The target is a DUF4232 domain-containing protein from an unclassified Kitasatospora, possibly a single domain of it. Its site runs from a loop and short helix onto neighbouring strands, mixing exposed nonpolar side chains with a few charges.

Target sequence: MSAAPLAGQSTAAPTGRPGTPATTGATTGSGPGSGGPQDGRCRGEELTWTLTRLTAEGSADRDPANAELVALNSGSHACTLAGYPRLEFHLGKGPKATGAGRGGPATLALGPGKRAVFALRYSEMNGKGPDSGNCNPLVTAGAAEVTAPGGGAEVRVPVVDQAGKPARVTVCGQEVRISPPTAR

Starting 71-residue minibinder: SEEEEKEVLKDMRKLRKNKRNFEKSYRKSLKAVADEDEDDIKELKKFRRKYMRHYRKMMRKYRRKLRKARQ

Here is the predicted structure of the unmutated complex.
């Protein structure tokens, strides 16, 4: 039983056209018929990552982010970024610090050329109370290993400062908290 | 007061414990990169110097608090 009705003027799919039967020729070549809700999930190869160390200078924020991890949709189609990236900072063959998503759902629609920003927070030595300096293990790294939420190859993402120069992050402990993404 | 003194002593013990744990972690990290990039070694040593400056500042602060609590 083939889908014999497949050929019923194959262009009936795009809805939203005027009811006039005159076909809008300009749109019939736009693409394959409308996809179902199959997504569009962002593939790792469609994303370009940057990782910027931030300073808290001038911030009124009580819990300012230590760094930002930014996913750019460098592909040509909109996609859905669903979930948190896998994120690791390594110090040689020794200790590592690992990203963990914190907060609400990590879902963001991302058009071509648009950016999703993940704020990163982790402990540093600079507290003033008796817990300051709890730095075990110690991880310092000039790059992170990042895997997109939808999977794909792990990529090495250099750390830069806000001027774009090479920089390092130093994590006291093993955890880097990842906030839900926001559009930029 | 006695209550203030106990609290300050508790905080100072915590600072000393954190320092001991940091020294252990530093030695492990240094060992893990010994055959690798000199930049990692340099950054670890730089961070240890910053850590020790911070630790000494905190200990001076809490020693002053302790003297006040004992008055």
């Amino acid at each position: 039983m083939s889908a014999a009705p497949l050929a019923g003027q194959s262009t009936a799919a795009p809805t939203g056209r005027p009811g006039t039967p005159a076909t809008t020729g300009a749109t019939t070549g736009s693409g394959p018929g409308s996809g179902g809700p199959q997504d569009g999930r962002c593939r790792g190869e469609e994303l370009t990552w940057t990782l910027t160390r931030l300073t808290a200078e001038g911030s009124a924020d009580r819990d300012p982010a230590n760094a930002e991890l930014v996913a750019l949709n460098s592909g040509s189609h909109a996609c859905t970024l669903a979930g948190y990236p896998r994120l690791e900072f390594h110090l040689g063959k020794g200790p590592k610090a690992t990203g963990a998503g914190r907060g609400g759902p990590a879902t963001l629609a991302l058009g071509p050329g648009k950016r999703a920003v993940f704020a990163l927070r982790y402990s540093e030595m600079n507290g003033k109370g008796p817990d300051s300096g709890n730095c075990n293990p110690l991880v310092t790294a000039g790059a992170a290993e990042v895997t997109a939420p939808g999977g794909g190859a792990e990529v090495r993402v250099p750390v830069v400062d806000q001027a774009g120069k090479p920089a390092r992050v130093t994590v006291c402990g093993q955890e880097v908290r990842i906030s839900p993404p926001t559009a930029r | 007061s006695e209550e203030e003194e106990k609290e300050v002593l508790k905080d100072m013990r915590k600072l000393r414990k954190n320092k001991r744990n940091f020294e252990k972690s530093y030695r492990k990290s240094l060992k893990a990169v010994a055959d690798e990039d000199e930049d990692d070694i340099k950054e670890l040593k730089k961070f240890r110097r910053k850590y020790m400056r911070h630790y000494r500042k905190m200990m001076r602060k809490y020693r002053r608090k302790l003297r006040k609590a004992r008055q």

All structures and binding outcomes are computed, and none is measured. The binder's two helices lie against target Met125 to Leu138, as well as Leu91, Thr140, Arg168 and Thr170. Throughout, residues numbered above 71 are the target's, and mutations are in the binder. Each variant is built on, and compared with, the best design so far.

The first variant is D40E+E43R+F47L. Binder Asp40 forms a salt bridge with target Arg168, Glu43 touches the same arginine, and Phe47 rests on Met125, Cys135, Leu138 and Thr170. The variant is a much poorer predicted binder, with no reliable pose. A positive charge beside Arg168 may contribute, but the three effects cannot be separated.

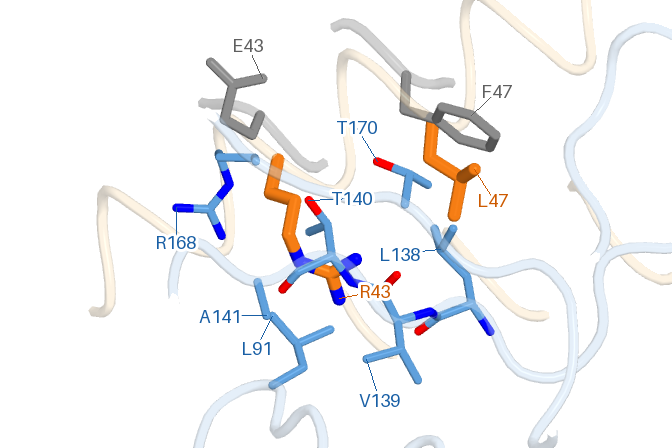
F47L and E43R overlaid on the earlier pose near target Leu138, Arg168 and Thr170, with old side chains gray, new ones orange and target residues blue. Dashes in these pictures mark polar contacts in a single prediction; the text counts only contacts that most of the models share.

K14F replaces a lysine that lies on target Pro130 and pairs with Asp131. Predicted binding is about unchanged. The phenylalanine only grazes Pro130, suggesting that the salt bridge is dispensable here. Lys14 stays.

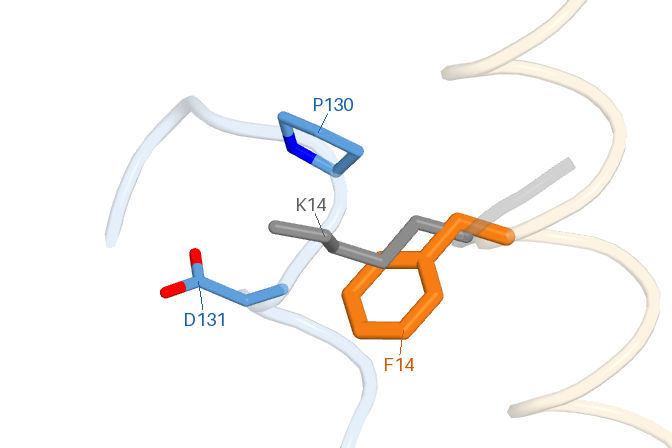
K14F beside target Pro130 and Asp131.

K14D+V33F+E36A alters that lysine, a valine on target Leu91, and a loop glutamate that brushes Gly92 and Lys93. It underperforms badly in silico and cannot be placed with confidence. Aspartate might repel Asp131, or phenylalanine might crowd Leu91.

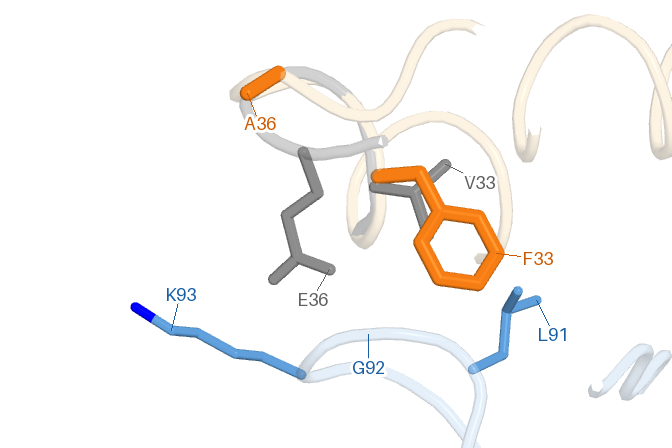
V33F and E36A overlaid on the earlier pose near target Leu91, Gly92 and Lys93.

L15H+D40E+L44R changes binder Leu15 on Pro130, Asp40 at Leu91 and Arg168, and Leu44 on Leu91, Leu138 and Thr140. By the model, it is far less likely to bind, and its pose is uncertain. Arginine plausibly suits the leucine patch poorly.

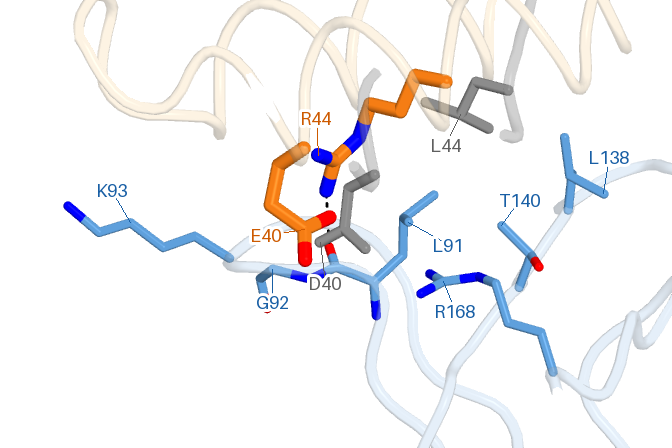
L44R and D40E near target Leu91, Leu138, Thr140 and Arg168.

K14A+F22D+L44A replaces Lys14 and Leu44 together with Phe22, which contacts target Cys135. The result is a much poorer predicted binder without a dependable pose. Losing two hydrophobic side chains from the binding face is a likely cause.

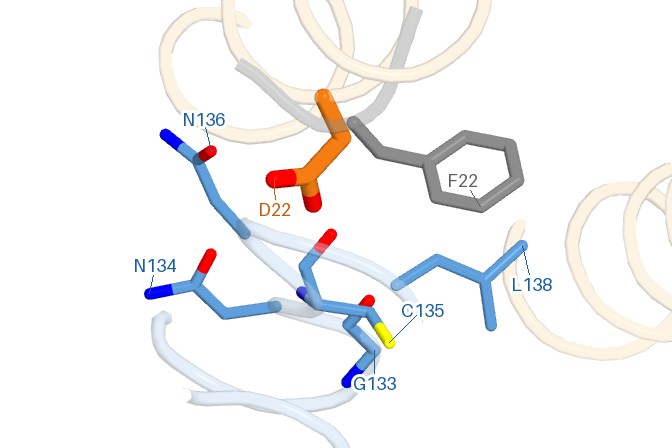
F22D near target Cys135, Asn136 and Leu138.

In D11N+E43D+Y62I, the original residues touch target Pro130, touch Arg168, and skim Lys128 to Pro130, respectively. The variant underperforms in silico. No trustworthy pose emerges, so contacts offer no explanation.

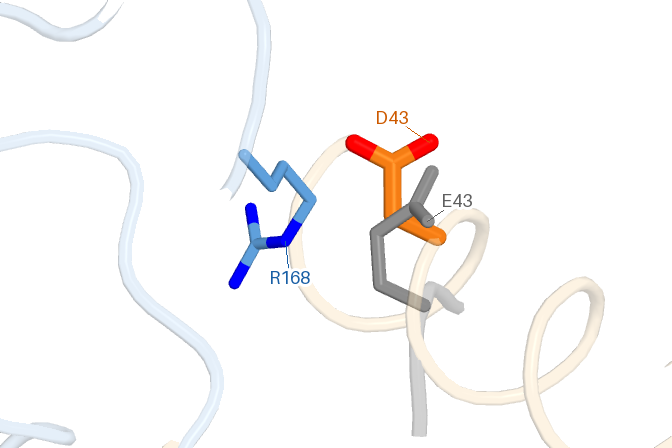
E43D beside target Arg168.

N18Y replaces a first-helix asparagine lying against target Gly133 and Asn134. This is a better predicted binder and becomes the best design so far. Tyrosine keeps both contacts, reaches Pro130 and Asp131, and hydrogen-bonds to Asp131, while binder Ser25 gains a hydrogen bond to Asn136. The ring probably helps by covering the short target helix while offering a polar tip.

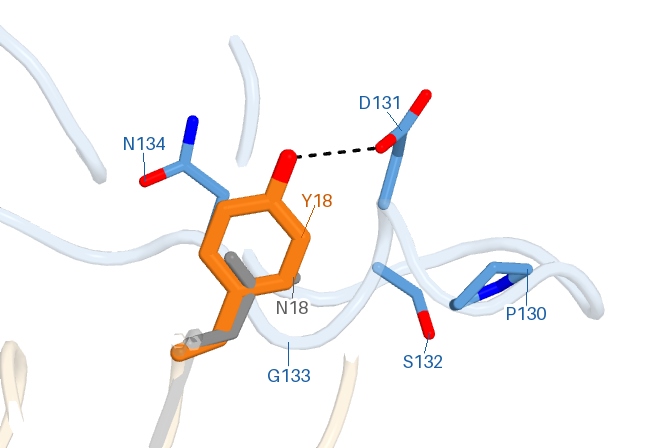
N18Y against target Pro130 to Asn134.

M58K changes a second-helix methionine resting on target Lys128 and Gly129. The model rates it less likely to bind. Lysine only brushes Asp131, and binder His54 loses its hydrogen bond to Ser132, despite gains at Leu138 elsewhere. An uncharged side chain probably fits better beside Lys128.

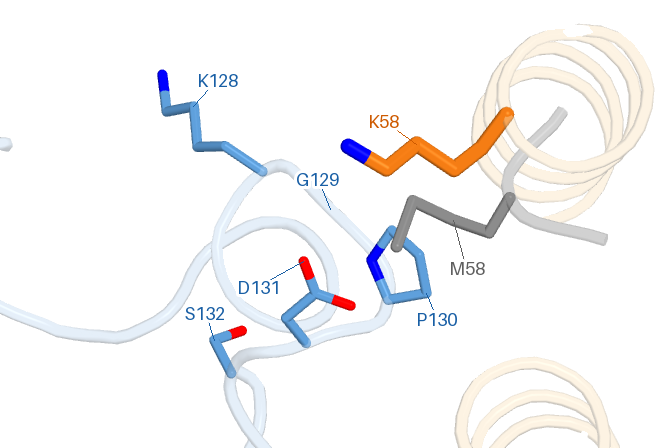
M58K near target Lys128, Gly129 and Asp131.

S29Q+E43W+H54F changes a serine that grazes target Leu91, Pro95 and Leu138, the glutamate on Arg168, and a histidine that touches Met125 and hydrogen-bonds to Ser132. It outperforms the best design so far in silico, and all three mutations are carried forward. Gln29 remains in light contact, Trp43 spreads over Thr140, Arg168 and Thr170, and Phe54 covers Met125, Gly127, Ser132 and Gly133. Binder Met58 and Tyr62 also settle on Pro130. Broader aromatic coverage may explain the gain, though this variant singles out no one mutation.

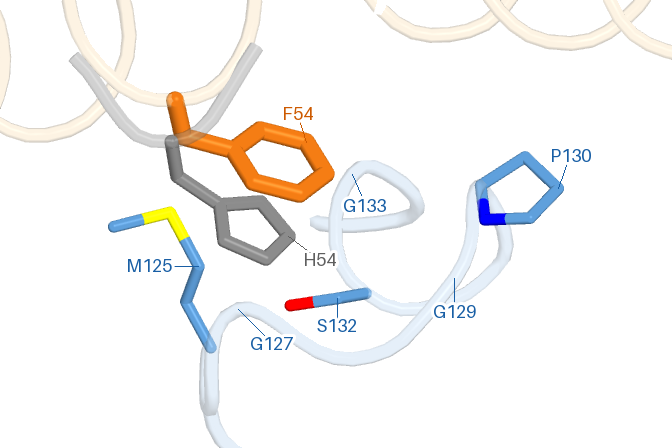
H54F near target Met125, Gly127, Ser132 and Gly133.

A32Q+L44N+F54E replaces an alanine now on target Lys93, the leucine on Leu91, and the new Phe54. It is a far poorer predicted binder. Gln32 hardly reaches Lys93, Asn44 hydrogen-bonds to Thr140, and Glu54 retains only Met125. The added bond apparently cannot offset the lost nonpolar packing.

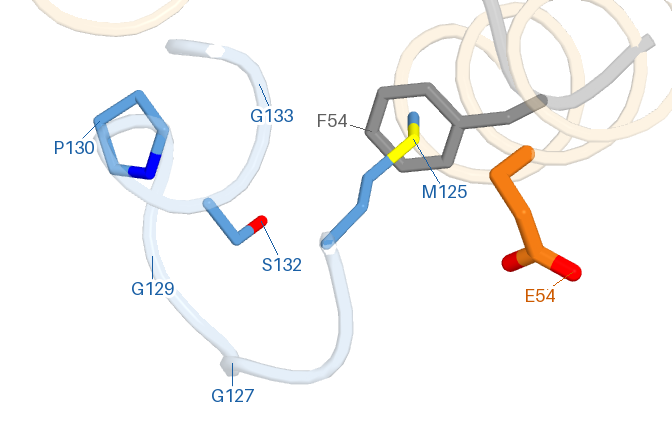
F54E near target Met125, Gly127, Ser132 and Gly133.

Y18N+W43E+F54H restores the starting residues in place of the rings covering target Asp131, Arg168 and Met125. Binding becomes much less likely, by the model. Asn18 hydrogen-bonds to the Pro130 backbone and His54 to the Met125 backbone and Ser132, but Glu43 touches only Arg168, and Met58 and Tyr62 leave Pro130. Collectively, the three rings appear more valuable than these polar bonds.

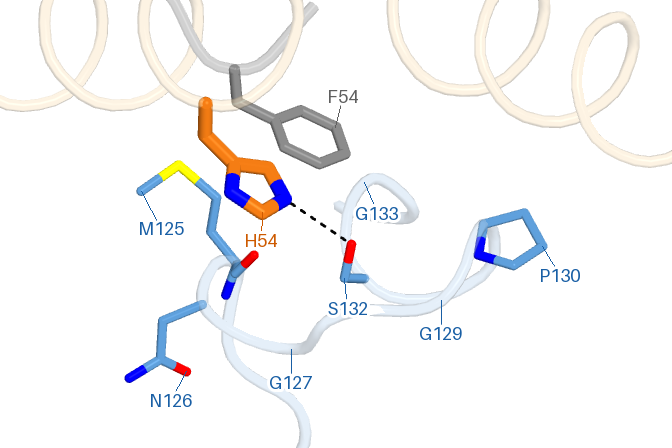
F54H near target Met125, Asn126 and Ser132.

W43N alone removes the indole from target Thr140, Arg168 and Thr170. The variant underperforms by a wide margin in silico. Asparagine keeps only Arg168, and binder contacts with Lys93 and Pro130 also slip. This isolates Trp43 as important, probably because its broad face can lie against the arginine and both threonines at once.

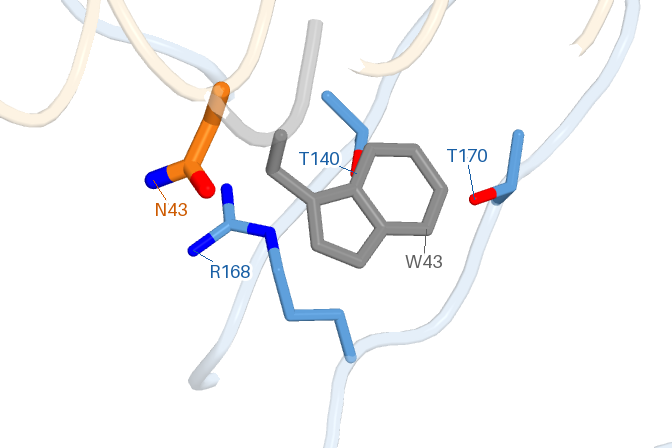
W43N near target Thr140, Arg168 and Thr170.

Y18R+Q29H+Y62L changes the tyrosine on the short target helix, the glutamine near Leu138, and the tyrosine on Pro130. It is a much poorer predicted binder. Arg18 gains a salt bridge with Asp131 and backbone hydrogen bonds, and His29 bonds to the Leu138 backbone. However, Leu62 makes no lasting contact, binder Lys14 loses its salt bridge, and Leu15 leaves Pro130. Thinner packing around the proline may outweigh the new bonds.

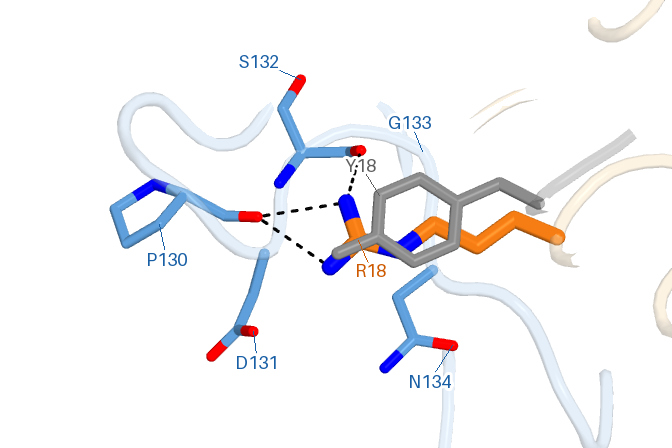
Y18R against target Pro130 to Asn134.

E23M+I41L+F47A changes two residues without persistent target contacts, plus the phenylalanine on Met125, Cys135, Leu138 and Thr170. The model finds it more likely to bind, and all three mutations are kept. Met23 and Leu41 stay off the target, and Ala47 only skims Leu138 and Thr140. Binder Trp43 now reaches Leu91, Tyr51 reaches Cys135, and Glu36 meets Lys93, while Leu15, Ala32 and Val33 lose contacts. Alanine may give the neighbouring rings room, although the other two mutations could act through the binder's fold.

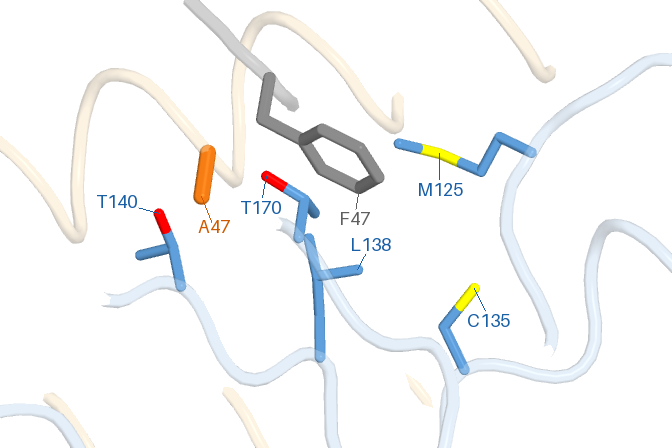
F47A near target Met125, Cys135, Leu138 and Thr170.

Y18L+E36I+L44V replaces the tyrosine bonded to target Asp131, the glutamate now paired with Lys93, and the leucine on Leu91. It underperforms sharply in silico and has no reliable pose. The new side chains can form neither polar interaction and valine has less reach, any of which could contribute.

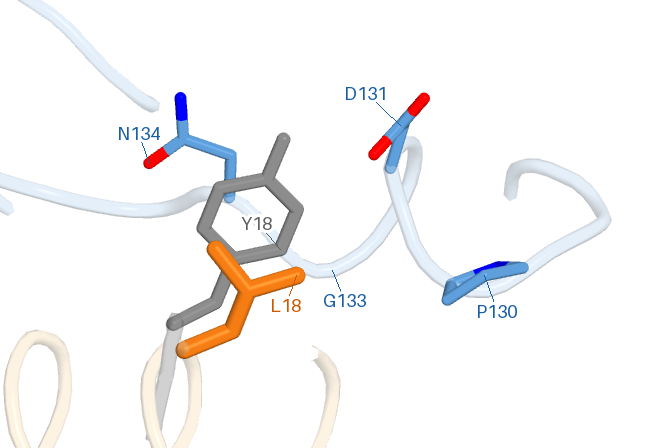
Y18L near target Pro130, Asp131, Gly133 and Asn134.

The best design overall carries N18Y+E23M+S29Q+I41L+E43W+F47A+H54F. It is a far better predicted binder than the start, with a confidently modelled interface.

Final sequence: SEEEEKEVLKDMRKLRKYKRNFMKSYRKQLKAVADEDEDDLKWLKKARRKYMRFYRKMMRKYRRKLRKARQ

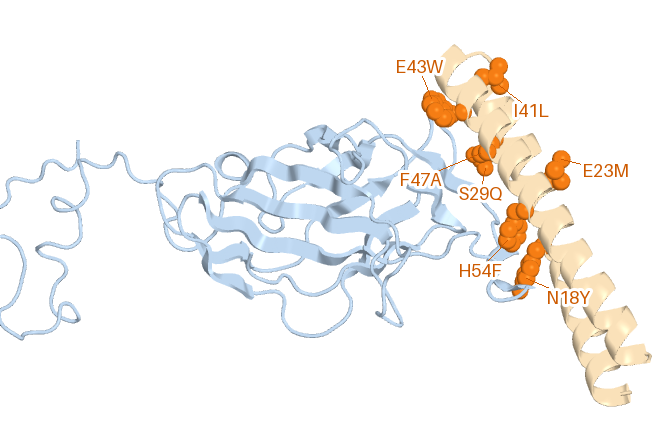
The final complex, with the target pale blue, the binder pale orange and side chains that differ from the start as orange spheres.

The predictions favor aromatic side chains spread along this site. The clearest cases are binder Tyr18, covering the short target helix and bonding to Asp131, and Trp43, lying on Arg168 and Leu91. Phe54 and the unvaried Tyr51 cover Met125 and Gly133, though Phe54 is never tested alone. Methionine is preferred to lysine at 58. Phe22 on Leu138, Leu44 on Leu91, Tyr62 on Pro130 and Glu36 paired with Lys93 are worth retaining, on the weaker evidence of combined mutations. Position 47 can be small when flanked by Trp43 and Tyr51, and the Lys14 salt bridge appears optional. The main thing to avoid is trading the rings or Leu44 for smaller or charged residues, even where the model shows new hydrogen bonds or a salt bridge in return.